Engineer: What surface does the binder cover on this target, a CP4-like integrase from Enterobacteriaceae?

The target sequence is: MKLNARQVDTAKPREKAYQLADGAGLYLEVVPSGSRYWRMKYRFNGKEKRMAFGVYPAVSLAQARALRNKAKKKLAEGIDPSFAKK

The starting antibody Fv is: VH: EVKLQESGGGLVQPGGSMKLSCVASGFTFTESWMSWVRQSPEKGLEWVAEIWNPFLDYATHYAESVKGKFIISRDDSKSRLYLQMNSLRAEDTGIYYCVLRDFEKYDQGYWGQGTSVTVSS VL: DIQLTQSPAFMAASPGEKVTITCSVSSSIQTSSLHWYQQKSETSPKPWIYGASHLASGVPVRFSGSGSGTSYSLTISSMEAEDAATYYCQQLGSTPYTFGGGTKLEIK

Modelled complex:
Amino acid sequence: MKLNARQVDTAKPREKAYQLADGAGLYLEVVPSGSRYWRMKYRFNGKEKRMAFGVYPAVSLAQARALRNKAKKKLAEGIDPSFAKK
Amino acid sequence: EVKLQESGGGLVQPGGSMKLSCVASGFTFTESWMSWVRQSPEKGLEWVAEIWNPFLDYATHYAESVKGKFIISRDDSKSRLYLQMNSLRAEDTGIYYCVLRDFEKYDQGYWGQGTSVTVSS
Amino acid sequence: DIQLTQSPAFMAASPGEKVTITCSVSSSIQTSSLHWYQQKSETSPKPWIYGASHLASGVPVRFSGSGSGTSYSLTISSMEAEDAATYYCQQLGSTPYTFGGGTKLEIK
Repeated sequence: MKLNARQVDTAKPREKAYQLADGAGLYLEVVPSGSRYWRMKYRFNGKEKRMAFGVYPAVSLAQARALRNKAKKKLAEGIDPSFAKK
Repeated sequence: EVKLQESGGGLVQPGGSMKLSCVASGFTFTESWMSWVRQSPEKGLEWVAEIWNPFLDYATHYAESVKGKFIISRDDSKSRLYLQMNSLRAEDTGIYYCVLRDFEKYDQGYWGQGTSVTVSS
Repeated sequence: DIQLTQSPAFMAASPGEKVTITCSVSSSIQTSSLHWYQQKSETSPKPWIYGASHLASGVPVRFSGSGSGTSYSLTISSMEAEDAATYYCQQLGSTPYTFGGGTKLEIK
């Protein structure tokens, strides 16, 4: 289920961290302090992995989706998107 | 355990240049956002610059007071953060801290011990 | 730029006294973006309170933080000698990531 900007902006902290999915591996993690982090779950070489895209609102929903697309393109090329390059 | 060790400070004349370095360990450097913060008696704590991780194309942001004369950079193969400081003025005097912004551990910031920069004639 | 104004700039408190330090923010920020640091002489600032109200690891429970929007505070319920330090607020919501001017807290 895709998020909308209102859901992201109004997400409230809970006693424990929780996740709001946008689909295709992208999700917003809401931590007890109220911080909201963009993360992506993906698989590489048979292992489940995750990576961080940054914090809302510095990284918007639209930017997070663009980063997911960039990461999925690297995966299609056989490259781990969390791998650093020079 | 996260460790940040700054170096490269010292005495420099006005108009001079200096390059600060920070060696990092104990976390995934390539996923981190890194920054420099300085402190002086006159101005207190002042954020200087940040650099994002490689996946975000090393996006950088600068305080207006240093834009155009300081350059933040990083070498992910060496887990090092740098600050090239040019056209130094007395107002740039202070202690410079390397600061990690770690999104896995609640964005609380991890600070090095600092390196002292004195711009004096 | 978002300006942070701390009040008071300086104060002294007797052991056991309640202390309140304020941080006024020039435009509304999210509470998750407001942080407090403690700095003692000759040391680097230490994370103290994050997200306006959450204590960093090792911070005594006599400390608390509160606030929202443009008004935030750090409170010590009962002053102890070890709490003498300079306290800074910072916003991490948008660049430039500005700091308050600090509050120097001394023990009487």

Analyst: It covers a set of strands, their adjoining loops and one side of a helix, where hydrophobic patches lie among basic residues. All structures and outcomes here are computed, not measured. H: and L: mark the heavy and light chains, target residues have no prefix, and numbering is sequential along each chain.

Engineer: The first step is H:D107N, in CDR-H3, where the aspartate rests against Y37. What happens?

Analyst: It ranks worse than the starting design, and no reliable pose emerges. The shape hardly changes, so the negative charge may matter near this basic surface.

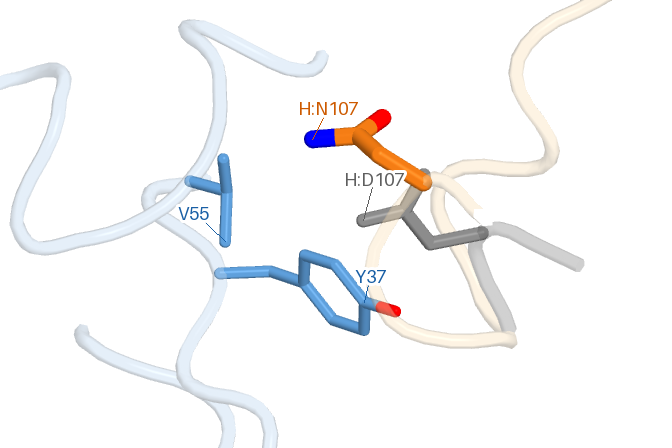
H:D107N is overlaid on the earlier pose near Y37 and V55, with the old side chain gray, the new one orange and target residues blue. Only one of the repeated predictions is pictured each time, with dashes for its possible hydrogen bonds; a bond that most other predictions lack is treated as absent in the text.

Engineer: What about H:F103W? This CDR-H3 phenylalanine touches Y37, G54 and V55, with a backbone hydrogen bond to R39.

Analyst: The predicted effect is negative. The binder's placement becomes uncertain, perhaps because the indole is too bulky against the strands.

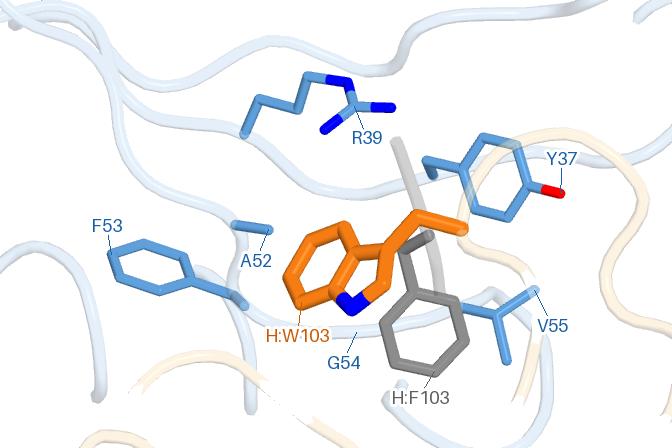
H:F103W is overlaid on the earlier pose beside Y37, R39, G54 and V55.

Engineer: In CDR-L1, the serine replaced by L:S32R lies against G34 and S35. How does arginine fare?

Analyst: It is expected to reduce affinity, and the pose is unresolved. A long cation may fit poorly so close to the target backbone and R36.

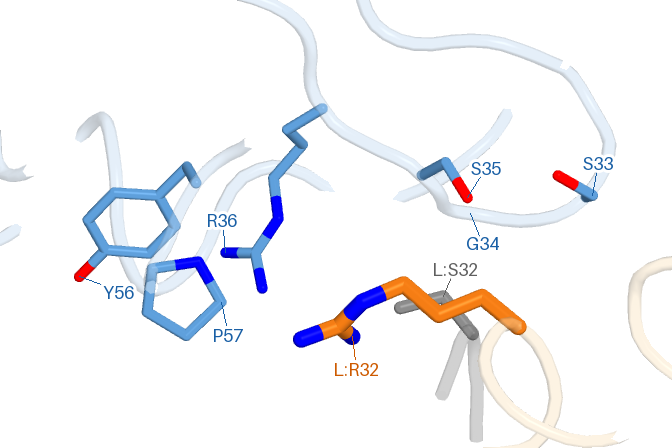
L:S32R is shown with G34, S35 and R36.

Engineer: Take H:F55L, H:L56F and H:D57R together, in CDR-H2. H:F55 contacts M51, F53, L67, K70, A71, K74 and P81, and its backbone hydrogen-bonds to K70. H:L56 touches L67, and H:D57 forms a salt bridge with K70.

Analyst: The combination is predicted to weaken binding and gives no dependable pose. Shrinking a hydrophobic anchor or facing K70 with a positive charge could each hurt, but their effects cannot be separated.

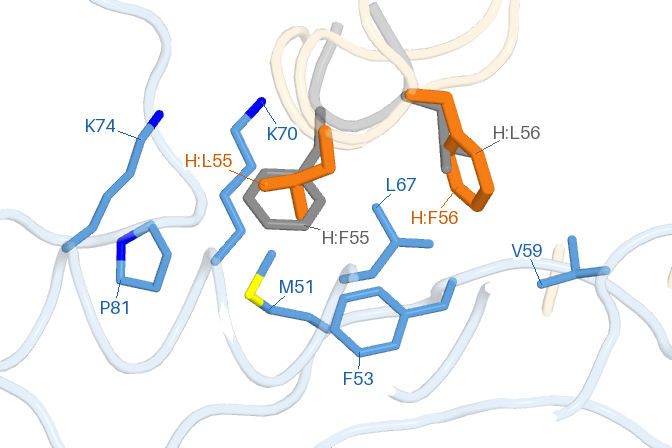
H:F55L and H:L56F are shown near M51, F53, L67 and K70.

Engineer: And H:L56Y with H:E104R and L:Y50I? H:L56 meets L67, H:E104 in CDR-H3 forms salt bridges with R39 and R50, and framework residue L:Y50 touches S33.

Analyst: This variant ranks worse, with no trustworthy placement. Repulsion between the new arginine and the target's pair is plausible, though the other mutations may contribute.

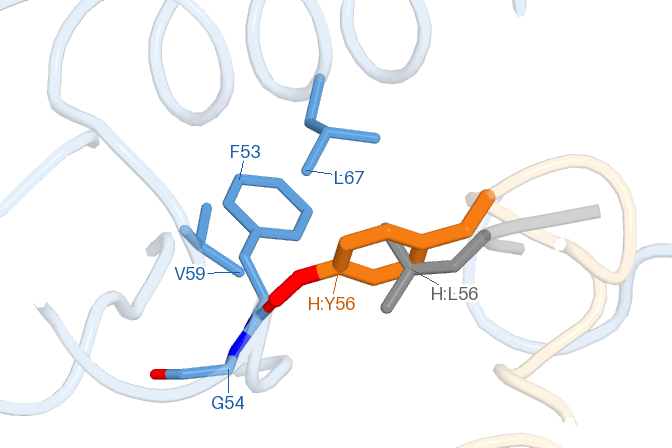
H:L56Y is shown with F53, G54, V59 and L67.

Engineer: What does L:G51L do? That CDR-L2 glycine only grazes S33.

Analyst: The design is predicted to bind more weakly, and its pose is unclear. Leucine may lack room or disturb a turn that suits glycine.

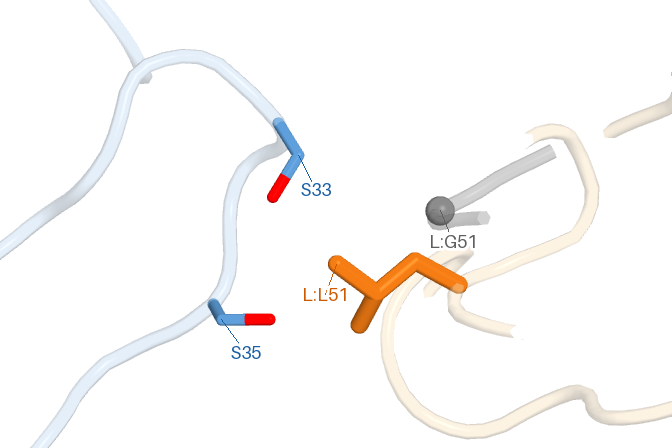
L:G51L is shown beside S33 and S35.

Engineer: How about H:F55E alone, replacing the ring between M51, F53 and the helix?

Analyst: Its predicted effect is negative, with no convincing complex. Despite the nearby lysines, this pocket probably needs nonpolar packing that a carboxylate cannot supply.

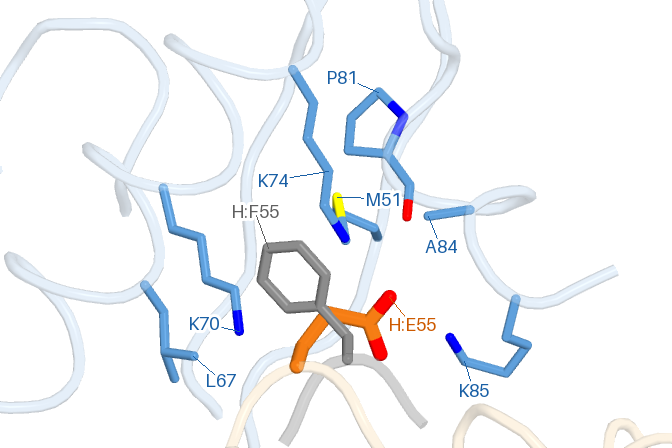
H:F55E is shown among M51, L67, K70, K74 and P81.

Engineer: L:S32L returns to the serine against G34 and S35. What follows?

Analyst: It is expected to reduce affinity, again without a settled pose. Since arginine and leucine both fare poorly, size seems a likelier problem than charge.

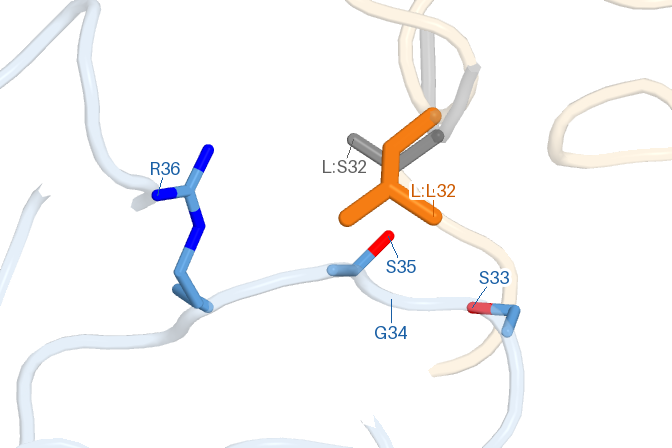
L:S32L is overlaid on the earlier pose near G34, S35 and R36.

Engineer: What about H:F103L, at the ring touching Y37, G54 and V55?

Analyst: This is predicted to strengthen binding and becomes the current lead. Leucine keeps those contacts and the backbone bond to R39, while H:E104 gains its own backbone bond to R39. Given the tryptophan result, a smaller hydrophobe may let the loop seat better.

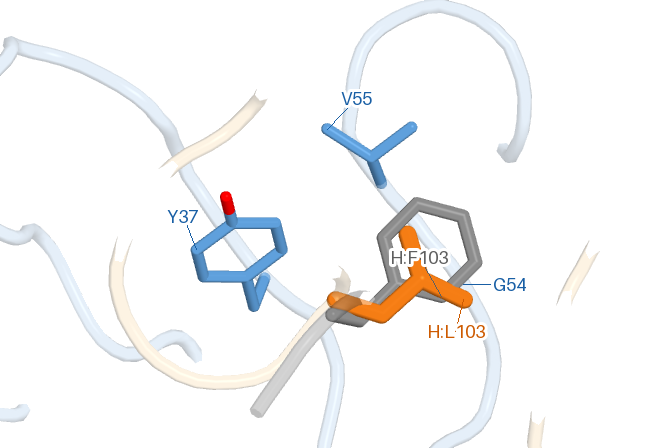
H:F103L is shown with Y37, G54 and V55.

Engineer: On that lead, consider H:E31W, H:E104W and L:S32Q. H:E31 in CDR-H1 has no consistent contact, H:E104 pairs with R39 and R50, and L:S32 touches G34.

Analyst: Together they rank far worse, and the binder cannot be placed reliably. Removing the salt bridges and enlarging L:S32 are both suspects, but no mutation is isolated.

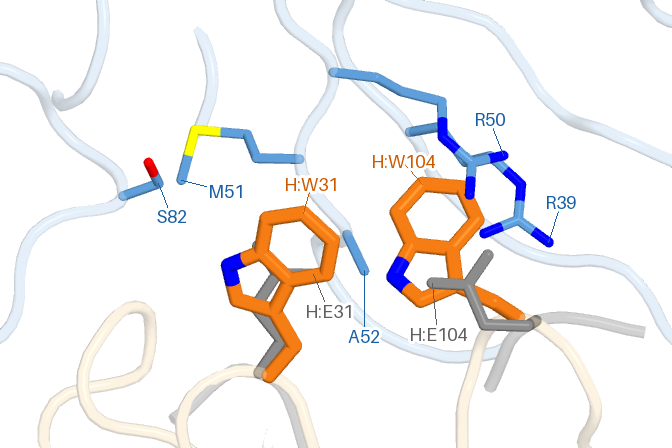
H:E104W and H:E31W are overlaid on the earlier pose with R39, R50 and S82.

Engineer: Next is H:Y106H in CDR-H3, where tyrosine makes a backbone hydrogen bond to Y37.

Analyst: The predicted effect is positive, so it joins H:F103L in the current lead. Histidine keeps the same bond, and the contacts do not explain the gain.

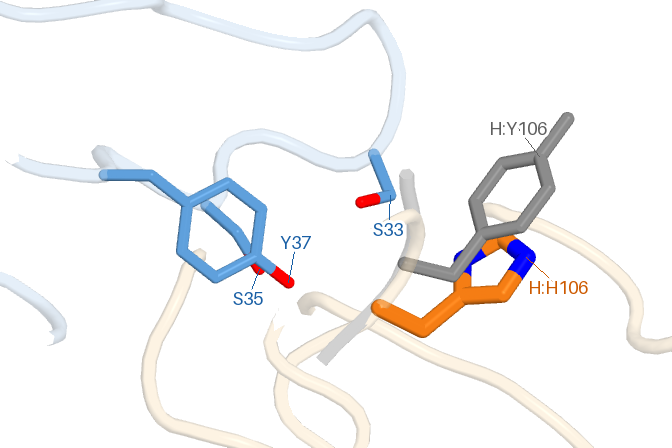
H:Y106H is shown near S33, S35 and Y37.

Engineer: What of L:Q30F? This CDR-L1 glutamine hydrogen-bonds to R36 and to D9, including its backbone.

Analyst: The ranking is essentially unchanged, so the lead keeps glutamine. The ring packs against R36, Y56 and P57, possibly offsetting the lost hydrogen bonds. Elsewhere, H:P54 loses A84, L:H54 loses P32, and L:S32 loses a hydrogen bond to R36.

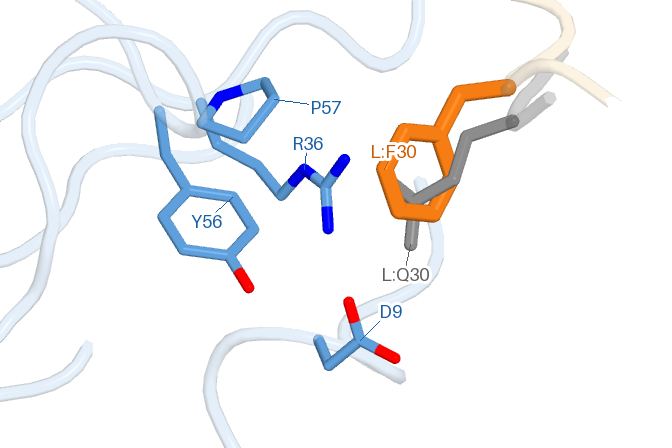
L:Q30F is shown with D9, R36, Y56 and P57.

Engineer: Now take H:W52L, L:S32L and L:Y97M. H:W52 in CDR-H2 covers A58 and V59, L:S32 touches G34 and bonds to R36, and L:Y97 in CDR-L3 brushes A58.

Analyst: This set is predicted to bind far more weakly and yields no credible pose. L:S32L was already unfavorable alone, and losing the broad tryptophan surface may add to that.

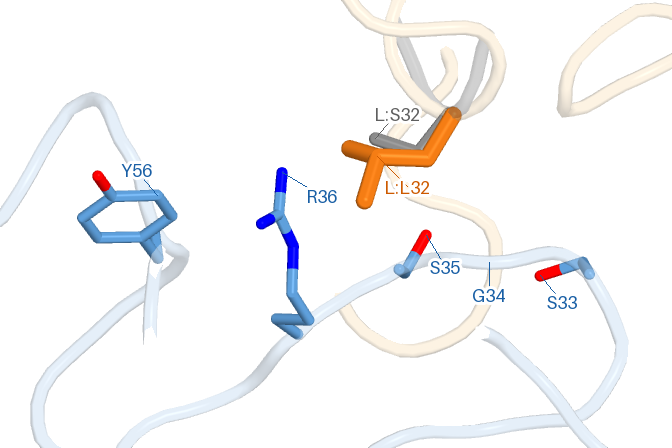
L:S32L is overlaid on the earlier pose beside G34, S35, R36 and Y56.

Engineer: What does H:E104Q do, at the glutamate salt-bridged to R39 and R50?

Analyst: It is predicted to weaken binding. The backbone bond to R39 survives, but both salt bridges go. H:Y58 gains a hydrogen bond to the K85 backbone, while L:S32 loses its bond to R36 and L:H54 loses P32. Glutamine is similar in size, which points to charge as the important feature.

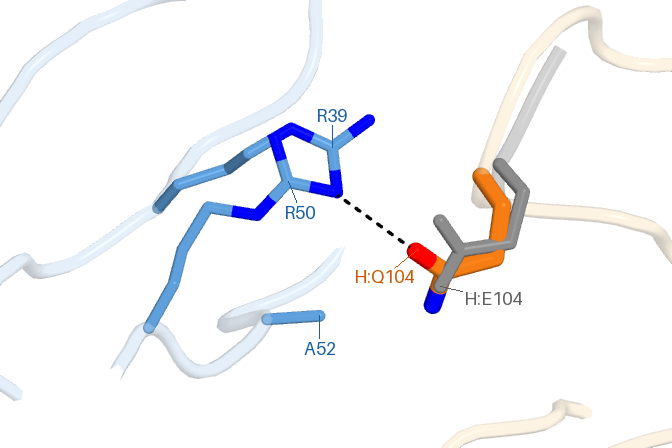
H:E104Q is shown with R39, R50 and A52.

Engineer: How do H:P54F, L:Q30Y and L:H54F fare together? H:P54 in CDR-H2 touches A84, L:Q30 bonds to D9 and R36, and L:H54 in CDR-L2 meets P32 and S33.

Analyst: They are expected to enhance affinity, and all three enter the current lead. H:F54 spreads across S82, F83 and A84. L:Y30 packs against R36 and keeps the bond to the D9 backbone, combining a ring with a polar group. L:F54 retains P32 and S33, while L:S32 loses its bond to R36. Broader aromatic packing may explain the gain, but no single mutation can take the credit.

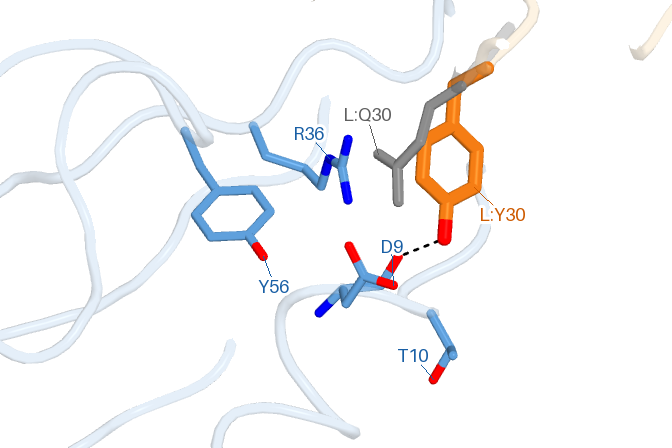
L:Q30Y is shown with D9, T10, R36 and Y56.

Engineer: And L:Y97F? In this lead, the tyrosine has no persistent target contact.

Analyst: It ranks worse, so tyrosine stays. Phenylalanine makes no lasting contact either, and H:F55 loses P81. The hydroxyl may help indirectly, but the contacts leave the cause unclear.

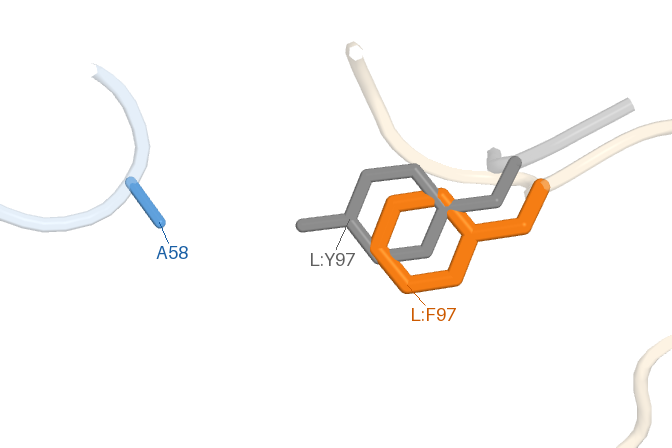
L:Y97F is shown near A58.

Engineer: Which design comes out best overall?

Analyst: The one carrying H:P54F, H:F103L, H:Y106H, L:Q30Y and L:H54F. It ranks far better than the start, with moderate confidence in its predicted interface.

Its sequence is: VH: EVKLQESGGGLVQPGGSMKLSCVASGFTFTESWMSWVRQSPEKGLEWVAEIWNFFLDYATHYAESVKGKFIISRDDSKSRLYLQMNSLRAEDTGIYYCVLRDLEKHDQGYWGQGTSVTVSS VL: DIQLTQSPAFMAASPGEKVTITCSVSSSIYTSSLHWYQQKSETSPKPWIYGASFLASGVPVRFSGSGSGTSYSLTISSMEAEDAATYYCQQLGSTPYTFGGGTKLEIK

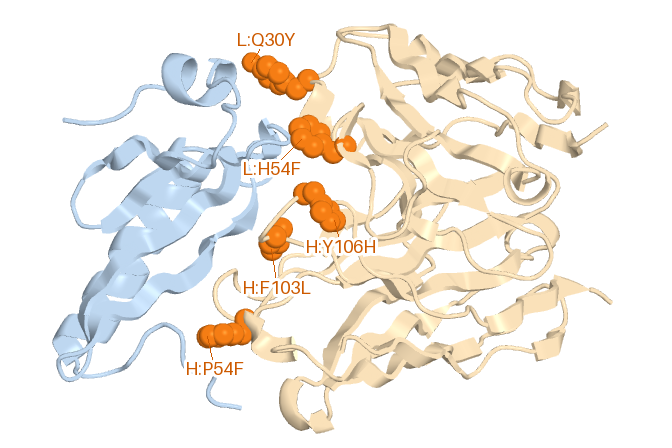
The whole final complex is shown with the target pale blue, the binder pale orange and the changed side chains as orange spheres.

Engineer: So what does this target want from a binder?

Analyst: The predictions favor hydrophobic anchors with acids facing the basic residues. They keep H:F55 between the strands and helix, H:L56 on L67, and H:W33 and H:W52 over A58 and V59. H:E104 needs its charge for R39 and R50, H:D57 pairs with K70, and aspartate outranks asparagine at H:107. Against Y37 and V55, leucine suits H:103 better than either ring tried, and histidine outranks tyrosine at H:106. Aromatics at H:54, L:30 and L:54 are favored as a group. The predictions argue against enlarging L:S32 or L:G51, putting an acid at H:55, neutralizing H:E104 or H:D107, and removing the hydroxyl of L:Y97.